# Reshaping a minibinder for SsrA-binding protein

Our target is bacterial SsrA-binding protein: MSDTPPIIKSITRNRKAYHNYFVDEEYEAGMVLLGTEVKSLREGKIQLNDAYARFVGNELYLINAHISAYSHGTHENHEPERPRKLLLHKRELKRLRNKVDLAGNTLIPLALYFKGSHVKCVIGLCRGKKLFDKREVSRKRDHAREMAREHASVRRK

We start from this minibinder: DLDYAEDFEEWDDDDYRAFVERASRRVRELLNSERLKALLDEFVGGSFVAYLQLAALLREERRRDGGARERVREIMRILQALLVAQDTEREKQ

Predicted structure:
């Protein structure tokens, strides 16, 4: 009993987050959900592509996370993109609030998973890298294209 | 350097395998228990659940021991690069 961790089942990953951001820290948050939302999550019906977290007062909310309506014959209507409260330790909320006030920091959901019967969300403290990495990627791409032409004509390996 | 190579889309299978081997070896050097090393092996083998468990244990270590902060930060950065590499390799299929 004491040596057995809760069963973890992945729901979804925000795969592009690590591509678009430097992720400086990660935090595990609980999530306040409606019953129909949990059912849709068990079917994997969530999109995090445009989601982020922000403070409303002293509480942290997940914004723009799309959880599809549960489809099986009920009149239950959760709004697919309603804000959802995130549950973190008070010390973590204070730390995140201080960090988010700094320019360039954004809170991005990185993954959702079941931990036992509870849904958990990994929140990343992120900095955007698009402008800087866009230039670097373009230079590397131009360099790679140029090397490919030289390789084809010179036969280097 | 391989730790900062985010041009995984342009890598062939040899580049990918070399990166995974090098990154995994570096993380293993930084891990301090057989349990964490076993989770690393499962993660490298493709288990995202293993990544979640490994990351959670590392975040707890960081919380308990401020002296571990820099080591955990380096580990997490490499694990994140491995995640991106895995995802990019799978998208090519």
């Amino acid at each position: 009993m004491s040596d057995t961790p809760p069963i973890i089942k992945s729901i979804t990953r925000n795969r592009k987050a690590y591509h678009n951001y430097f992720v400086d820290e990660e935090y595990e948050a609980g999530m306040v959900l409606l019953g129909t939302e949990v059912k849709s999550l068990r079917e994997g019906k969530i999109q995090l592509n445009d989601a982020y977290a922000r403070f409303v007062g002293n509480e942290l909310y997940l914004i723009n996370a799309h959880i599809s309506a549960y489809s099986h014959g009920t009149h239950e209507n959760h709004e697919p993109e309603r804000p959802r409260k995130l549950l973190l330790h008070k010390r973590e909320l204070k730390r995140l609030r201080n960090k988010v006030d700094l320019a360039g920091n954004t809170l991005i959901p990185l993954a959702l998973y079941f931990k036992g019967s509870h849904v958990k969300c990994v929140i990343g403290l992120c900095r955007g890298k698009k402008l800087f990495d866009k230039r670097e990627v373009s230079r590397k791409r131009d360099h790679a294209r140029e090397m490919a032409r030289e390789h084809a004509s010179v036969r280097r390996k | 350097d391989l730790d900062y190579a985010e041009d995984f889309e342009e890598w062939d299978d040899d580049d990918y395998r070399a990166f995974v081997e090098r990154a995994s070896r570096r993380v293993r050097e930084l891990l301090n228990s057989e349990r964490l090393k076993a989770l690393l092996d499962e993660f490298v083998g493709g288990s995202f659940v293993a990544y979640l468990q490994l990351a959670a244990l590392l975040r707890e270590e960081r919380r308990r021991d401020g002296g571990a902060r820099e080591r955990v930060r380096e580990i997490m950065r490499i694990l994140q690069a491995l995640l991106v590499a895995q995802d990019t390799e799978r998208e090519k299929q």

Every structure and every effect on binding here comes from a model's assessment of the predicted interface, not from measurement.

## 1. L52→V + L83→T

Our first mutant, L52→V + L83→T, ranks far worse than the start. Originally, L52 on binder helix 3 rests against target Y113, and L83 on helix 4 against target Y18. With both shortened, no reliable binding pose emerges. Perhaps the tyrosines need leucine's reach, but we cannot separate the two substitutions.

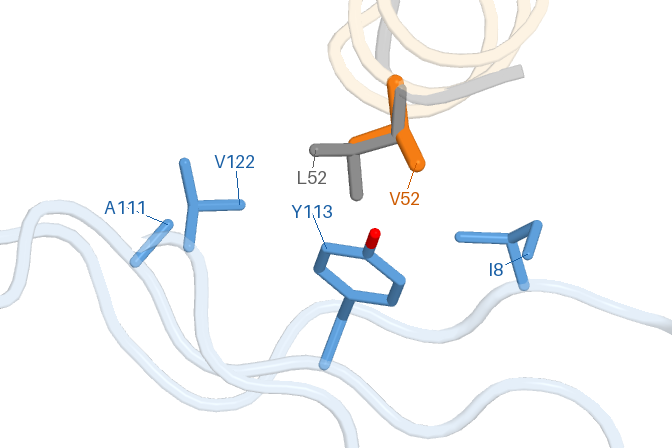
L52→V near target I8, A111, Y113 and V122, with the old side chain gray, the new one orange and target residues blue. Dashes in these pictures mark polar contacts in a single prediction; the text goes by what most predictions agree on, which may be fewer bonds.

## 2. L83→V

Back on the starting design, L83→V alone ranks worse. Valine gives up target Y18 and only grazes target R13, while binder F48 loses target A111. Since valine is still hydrophobic, the likely problem is its shorter, branched shape.

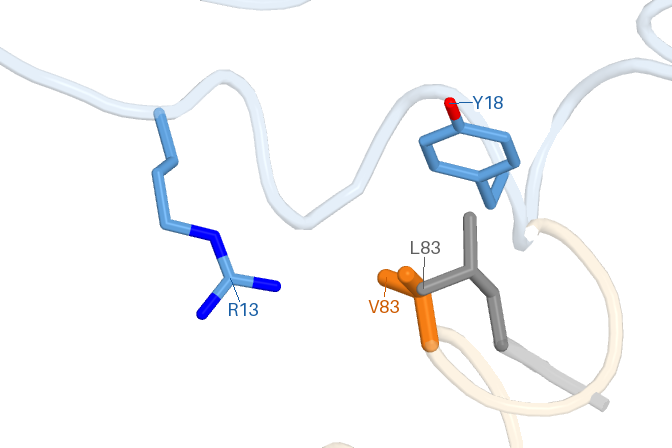
L83→V beside target R13 and Y18.

## 3. R62→Y + D87→S

With R62→Y + D87→S, the design ranks far worse. On binder helix 3, R62 hydrogen-bonds to the backbone of target E26; tyrosine finds no lasting partner. On helix 4, D87 forms salt bridges with target R13 and R15; serine lies against target H19 instead. The binder shifts, plausibly because two polar anchors disappear together.

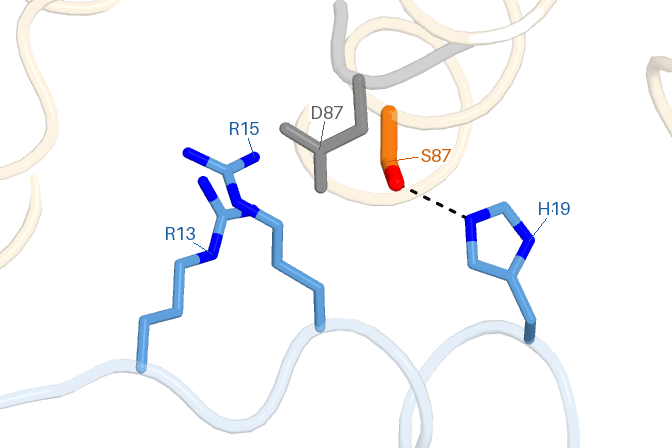
D87→S with target R13, R15 and H19.

## 4. Q80→E

Next comes Q80→E, which ranks far worse. Q80, on binder helix 4, nestles against target Y18 and V23 and hydrogen-bonds to target E26. The mutant cannot be placed with confidence. Glutamate has nearly glutamine's shape, so I suspect the chemistry: a hydrogen-bond donor becomes a negative charge facing another.

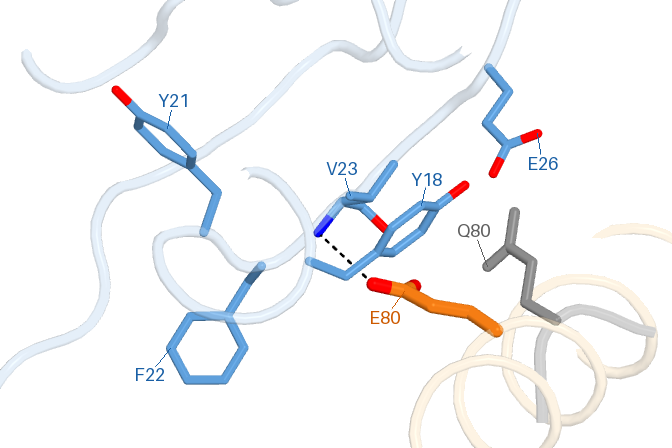
Q80→E among target Y18, V23 and E26.

## 5. L83→M

L83→M ranks about level with the start, which we keep. Methionine holds on to target Y18 and also reaches target R13, although binder R59 stops packing against target E26. Compare that with valine: a hydrophobic side chain seems acceptable here if it is long enough to reach the tyrosine.

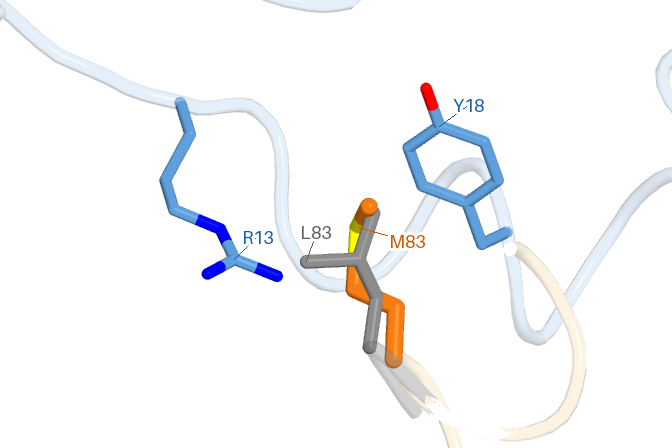
L83→M next to target R13 and Y18.

## 6. Q80→L

The mutant Q80→L ranks far worse. Leucine could in principle cover target Y18 and V23, but it cannot replace glutamine's hydrogen bond to target E26, and we get no trustworthy pose. Taken with glutamate, this suggests that binder position 80 needs a donor.

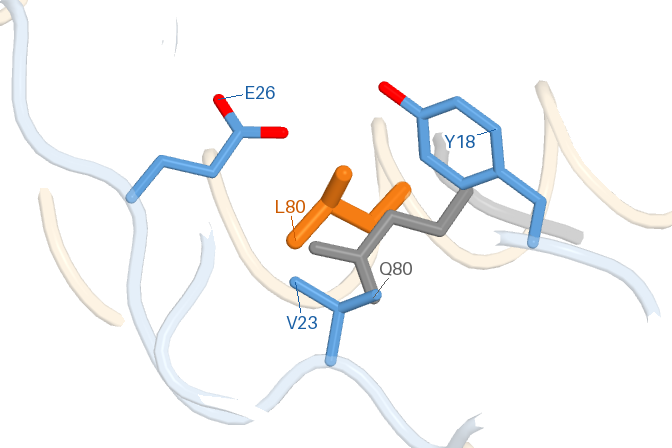
Q80→L with target Y18, V23 and E26.

## 7. Q53→D + D87→L

Together, Q53→D + D87→L rank far worse. Q53 on binder helix 3 originally touches target I8, and binder D87 pairs with target R13 and R15. The new arrangement is too uncertain to read. A charge beside isoleucine could be costly, and so could leaving the arginines without their acid.

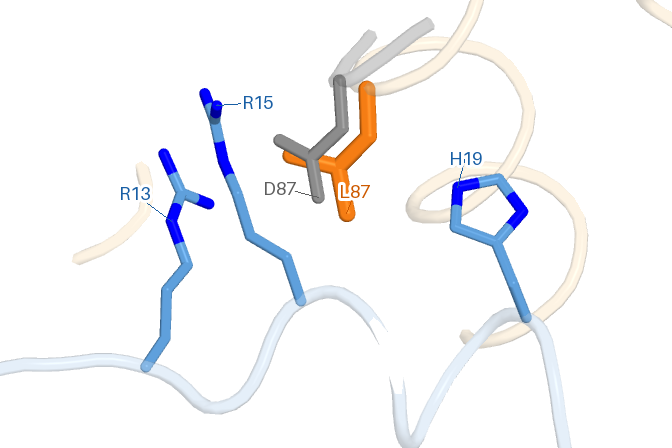
D87→L near target R13, R15 and H19.

## 8. A38→E

Moving to binder helix 2, A38→E leaves the ranking essentially unchanged. Neither alanine nor glutamate makes a consistent contact with the target, which probably explains the indifference. Binder Q53 does lose target I8, at no evident cost. We do not carry this substitution forward.

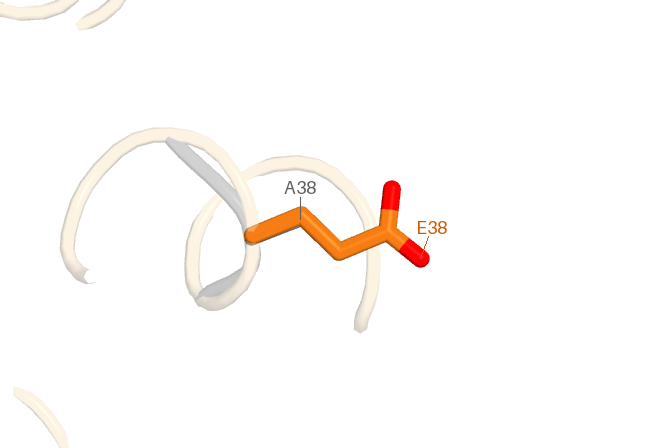
A38→E, with the old binder laid onto the new pose and no target residue near enough to draw.

## 9. R62→L + M76→Q

R62→L + M76→Q ranks worse than the start. Leucine cannot make arginine's hydrogen bond to the backbone of target E26. M76 on binder helix 4 only brushes that glutamate, and glutamine loses even this. The binder moves, and its R59 no longer packs against target E26, so the cost may be a looser hold around that residue.

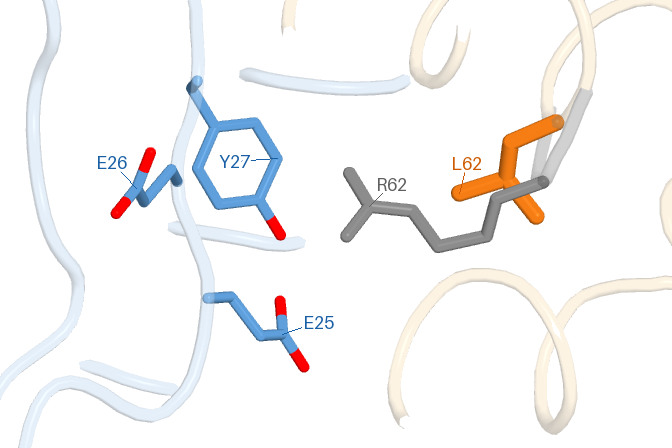
R62→L alongside target E25, E26 and Y27.

## 10. Q53→I + R62→H

Now take Q53→I + R62→H, which ranks worse. Isoleucine, though hydrophobic, makes less contact with target I8 than glutamine does, and histidine drops the bond to the backbone of target E26. Tyrosine, leucine and histidine all lose that bond, suggesting that arginine's reach matters, though each comes with a second substitution.

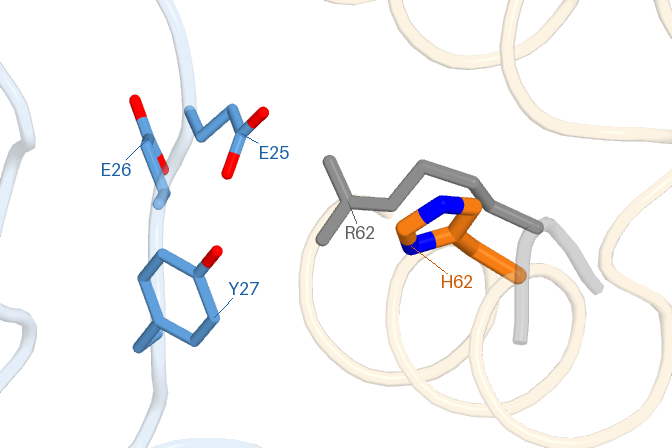
R62→H by target E25, E26 and Y27.

## 11. E10→D + R62→F

The pair E10→D + R62→F ranks worse. In a binder loop, E10 skims target R141, whereas aspartate ends up near target D142, a like charge. Phenylalanine forfeits the backbone bond to target E26, and the pose changes. Repulsion, the missing bond or both could be responsible.

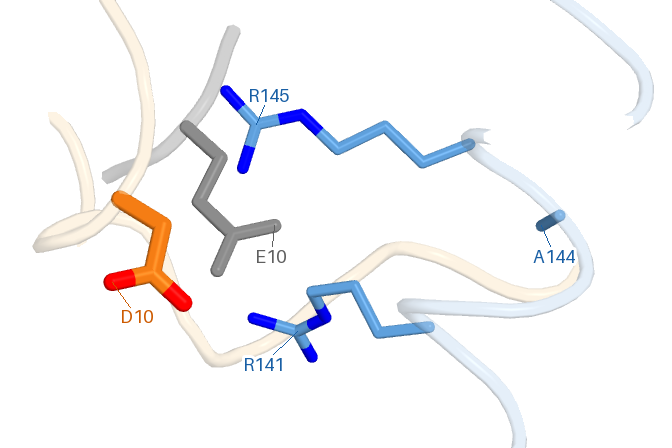
E10→D near target R141, A144 and R145.

## 12. R59→H + L83→F

For R59→H + L83→F, the ranking is worse. On binder helix 3, histidine still touches target E26 but lacks arginine's salt bridge. Phenylalanine keeps target Y18 and adds target R13 and R15. As the binder repositions, it gains contacts with target P5 and H89, but its V49 leaves target I8 and its D87 loses the bridge to target R13. The added packing apparently does not cover the losses.

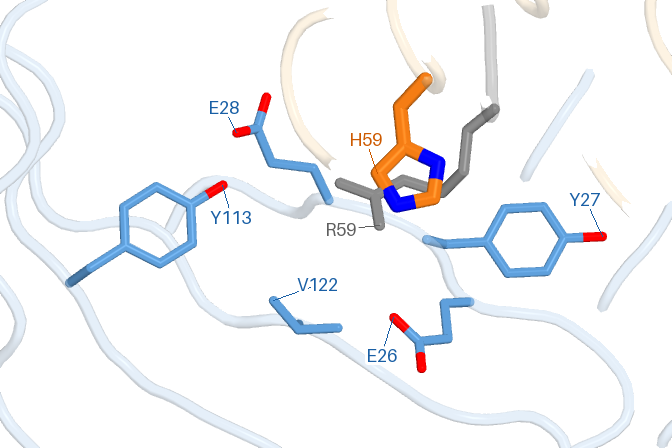
R59→H among target E26, Y27, E28 and Y113.

## 13. E6→D + R35→V

E6→D + R35→V ranks far better and becomes the best design so far. In the binder's opening loop, aspartate keeps the salt bridge to target K129 without glutamate's close approach to target D133. On helix 2, R35 has no regular partner, whereas valine settles against target D3 and P5.

Binder L39 and Q53 now meet target P5 too, and binder D7 touches target R141. Reduced repulsion and a closer fit around the target's N-terminal loop are both plausible reasons. We cannot divide the credit, and both substitutions go forward.

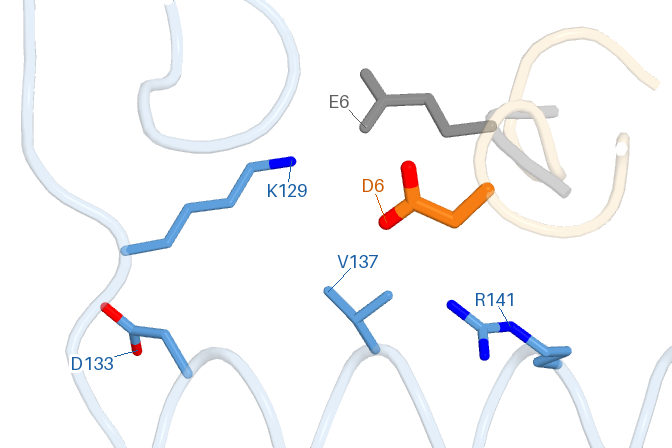
E6→D with target K129, D133, V137 and R141.

## 14. Y4→E + L52→N

Added to that design, Y4→E + L52→N ranks far worse. Binder loop residue Y4 leans on target A144, a contact glutamate loses. Asparagine retains leucine's neighbors, target I8 and Y113, and even hydrogen-bonds to target S10. Yet the pose moves, taking binder V49 off target I8 and binder D7 off target R141. A polar amide may suit this hydrophobic patch poorly, though losing the tyrosine could also matter.

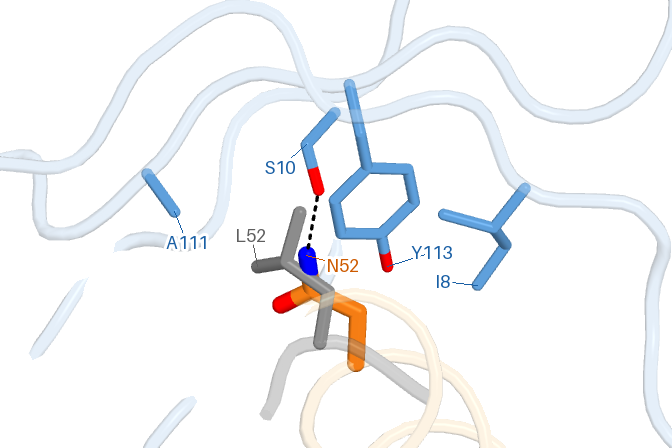
L52→N amid target I8, S10, A111 and Y113.

## 15. Q80→H

Q80→H ranks better than the best design so far, and we keep it. Like glutamine, histidine contacts target Y18 and V23 and hydrogen-bonds to target E26, but it also packs against that glutamate. Elsewhere, binder D87 trades its bridge to target R13 for a hydrogen bond to target H19, and binder D7 leaves target R141.

Think back to glutamate and leucine here, neither normally a side-chain donor. Histidine preserves that ability, and its flat ring probably fills the space more snugly.

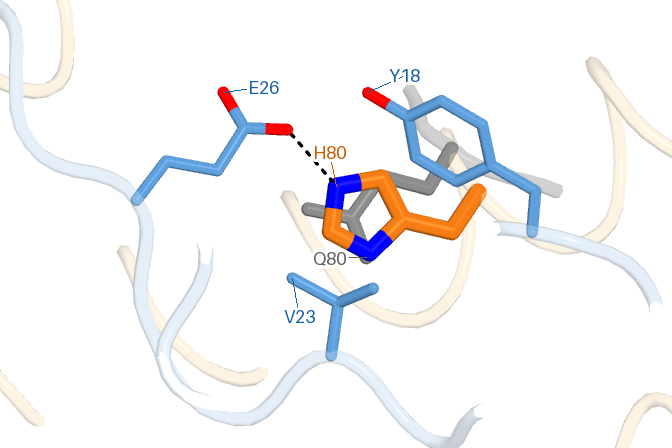
Q80→H beside target Y18, V23 and E26.

## 16. L52→S + R59→N

Against this updated design, L52→S + R59→N ranks far worse. By now, binder R59 forms salt bridges with target E26 and E28, lies against target Y27 and hydrogen-bonds to target Y113. Asparagine manages only glancing contacts. Serine still touches target I8 and Y113, but offers less hydrophobic surface than leucine. A new bridge from binder R63 to target E92, among other adjustments, evidently fails to compensate.

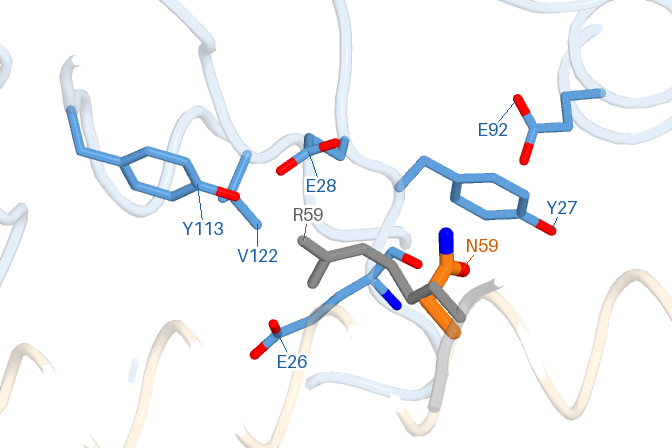
R59→N with target E26, Y27, E28, E92 and Y113.

## 17. Q53→E + A55→R

The mutant Q53→E + A55→R, on binder helix 3, ranks far worse. In the best design so far, Q53 fits against target P5, P6 and I8 and hydrogen-bonds to the P6 backbone, while A55 just reaches target E26. The mutant has no dependable pose, so we can only infer why: glutamate cannot donate to a backbone carbonyl, and arginine may crowd the space alanine occupies.

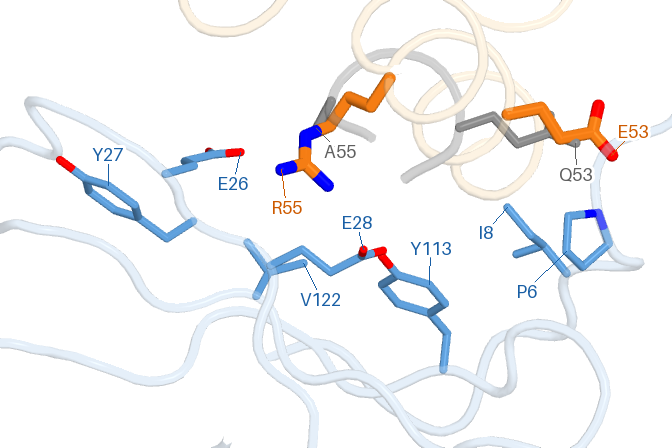
Q53→E + A55→R near target P6, I8, E26 and Y113.

## What this target asks of a binder

The overall best design carries E6→D + R35→V + Q80→H: DLDYADDFEEWDDDDYRAFVERASRRVRELLNSEVLKALLDEFVGGSFVAYLQLAALLREERRRDGGARERVREIMRILHALLVAQDTEREKQ

It ranks far better than the start, and its interface is predicted with confidence.

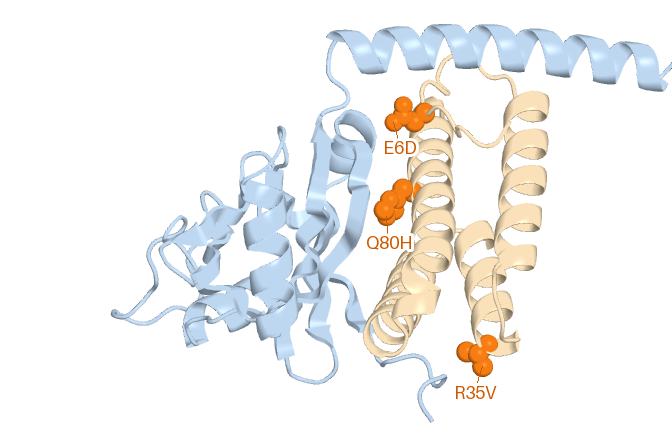
The final complex, with the target pale blue, the binder pale orange and the side chains that differ from the start as orange spheres.

So what do the predictions favor? First, surround target E26 with donors and positive charge. Binder Y51 and H80 hydrogen-bond to it, R59 forms a salt bridge, and R62 reaches its backbone. Histidine at binder position 80 is the one improvement we see in isolation.

Second, cover the hydrophobic surfaces. Binder F48, V49 and L52 lie over target A111, I8 and Y113, while leucine or methionine at binder position 83 reaches target Y18. Binder V35, L39 and Q53 gather around target P5, with the glutamine also bonding to the neighboring backbone. Nearby target R15 is met by an acid, binder D87, one helical turn beyond L83.

The predictions disfavor glutamate or leucine at binder position 80 and valine at 83. Less certainly, because the evidence comes from paired substitutions, they also argue against a small or polar residue at 52, an acid at 53, and giving up the charged side chains at 59, 62 and 87.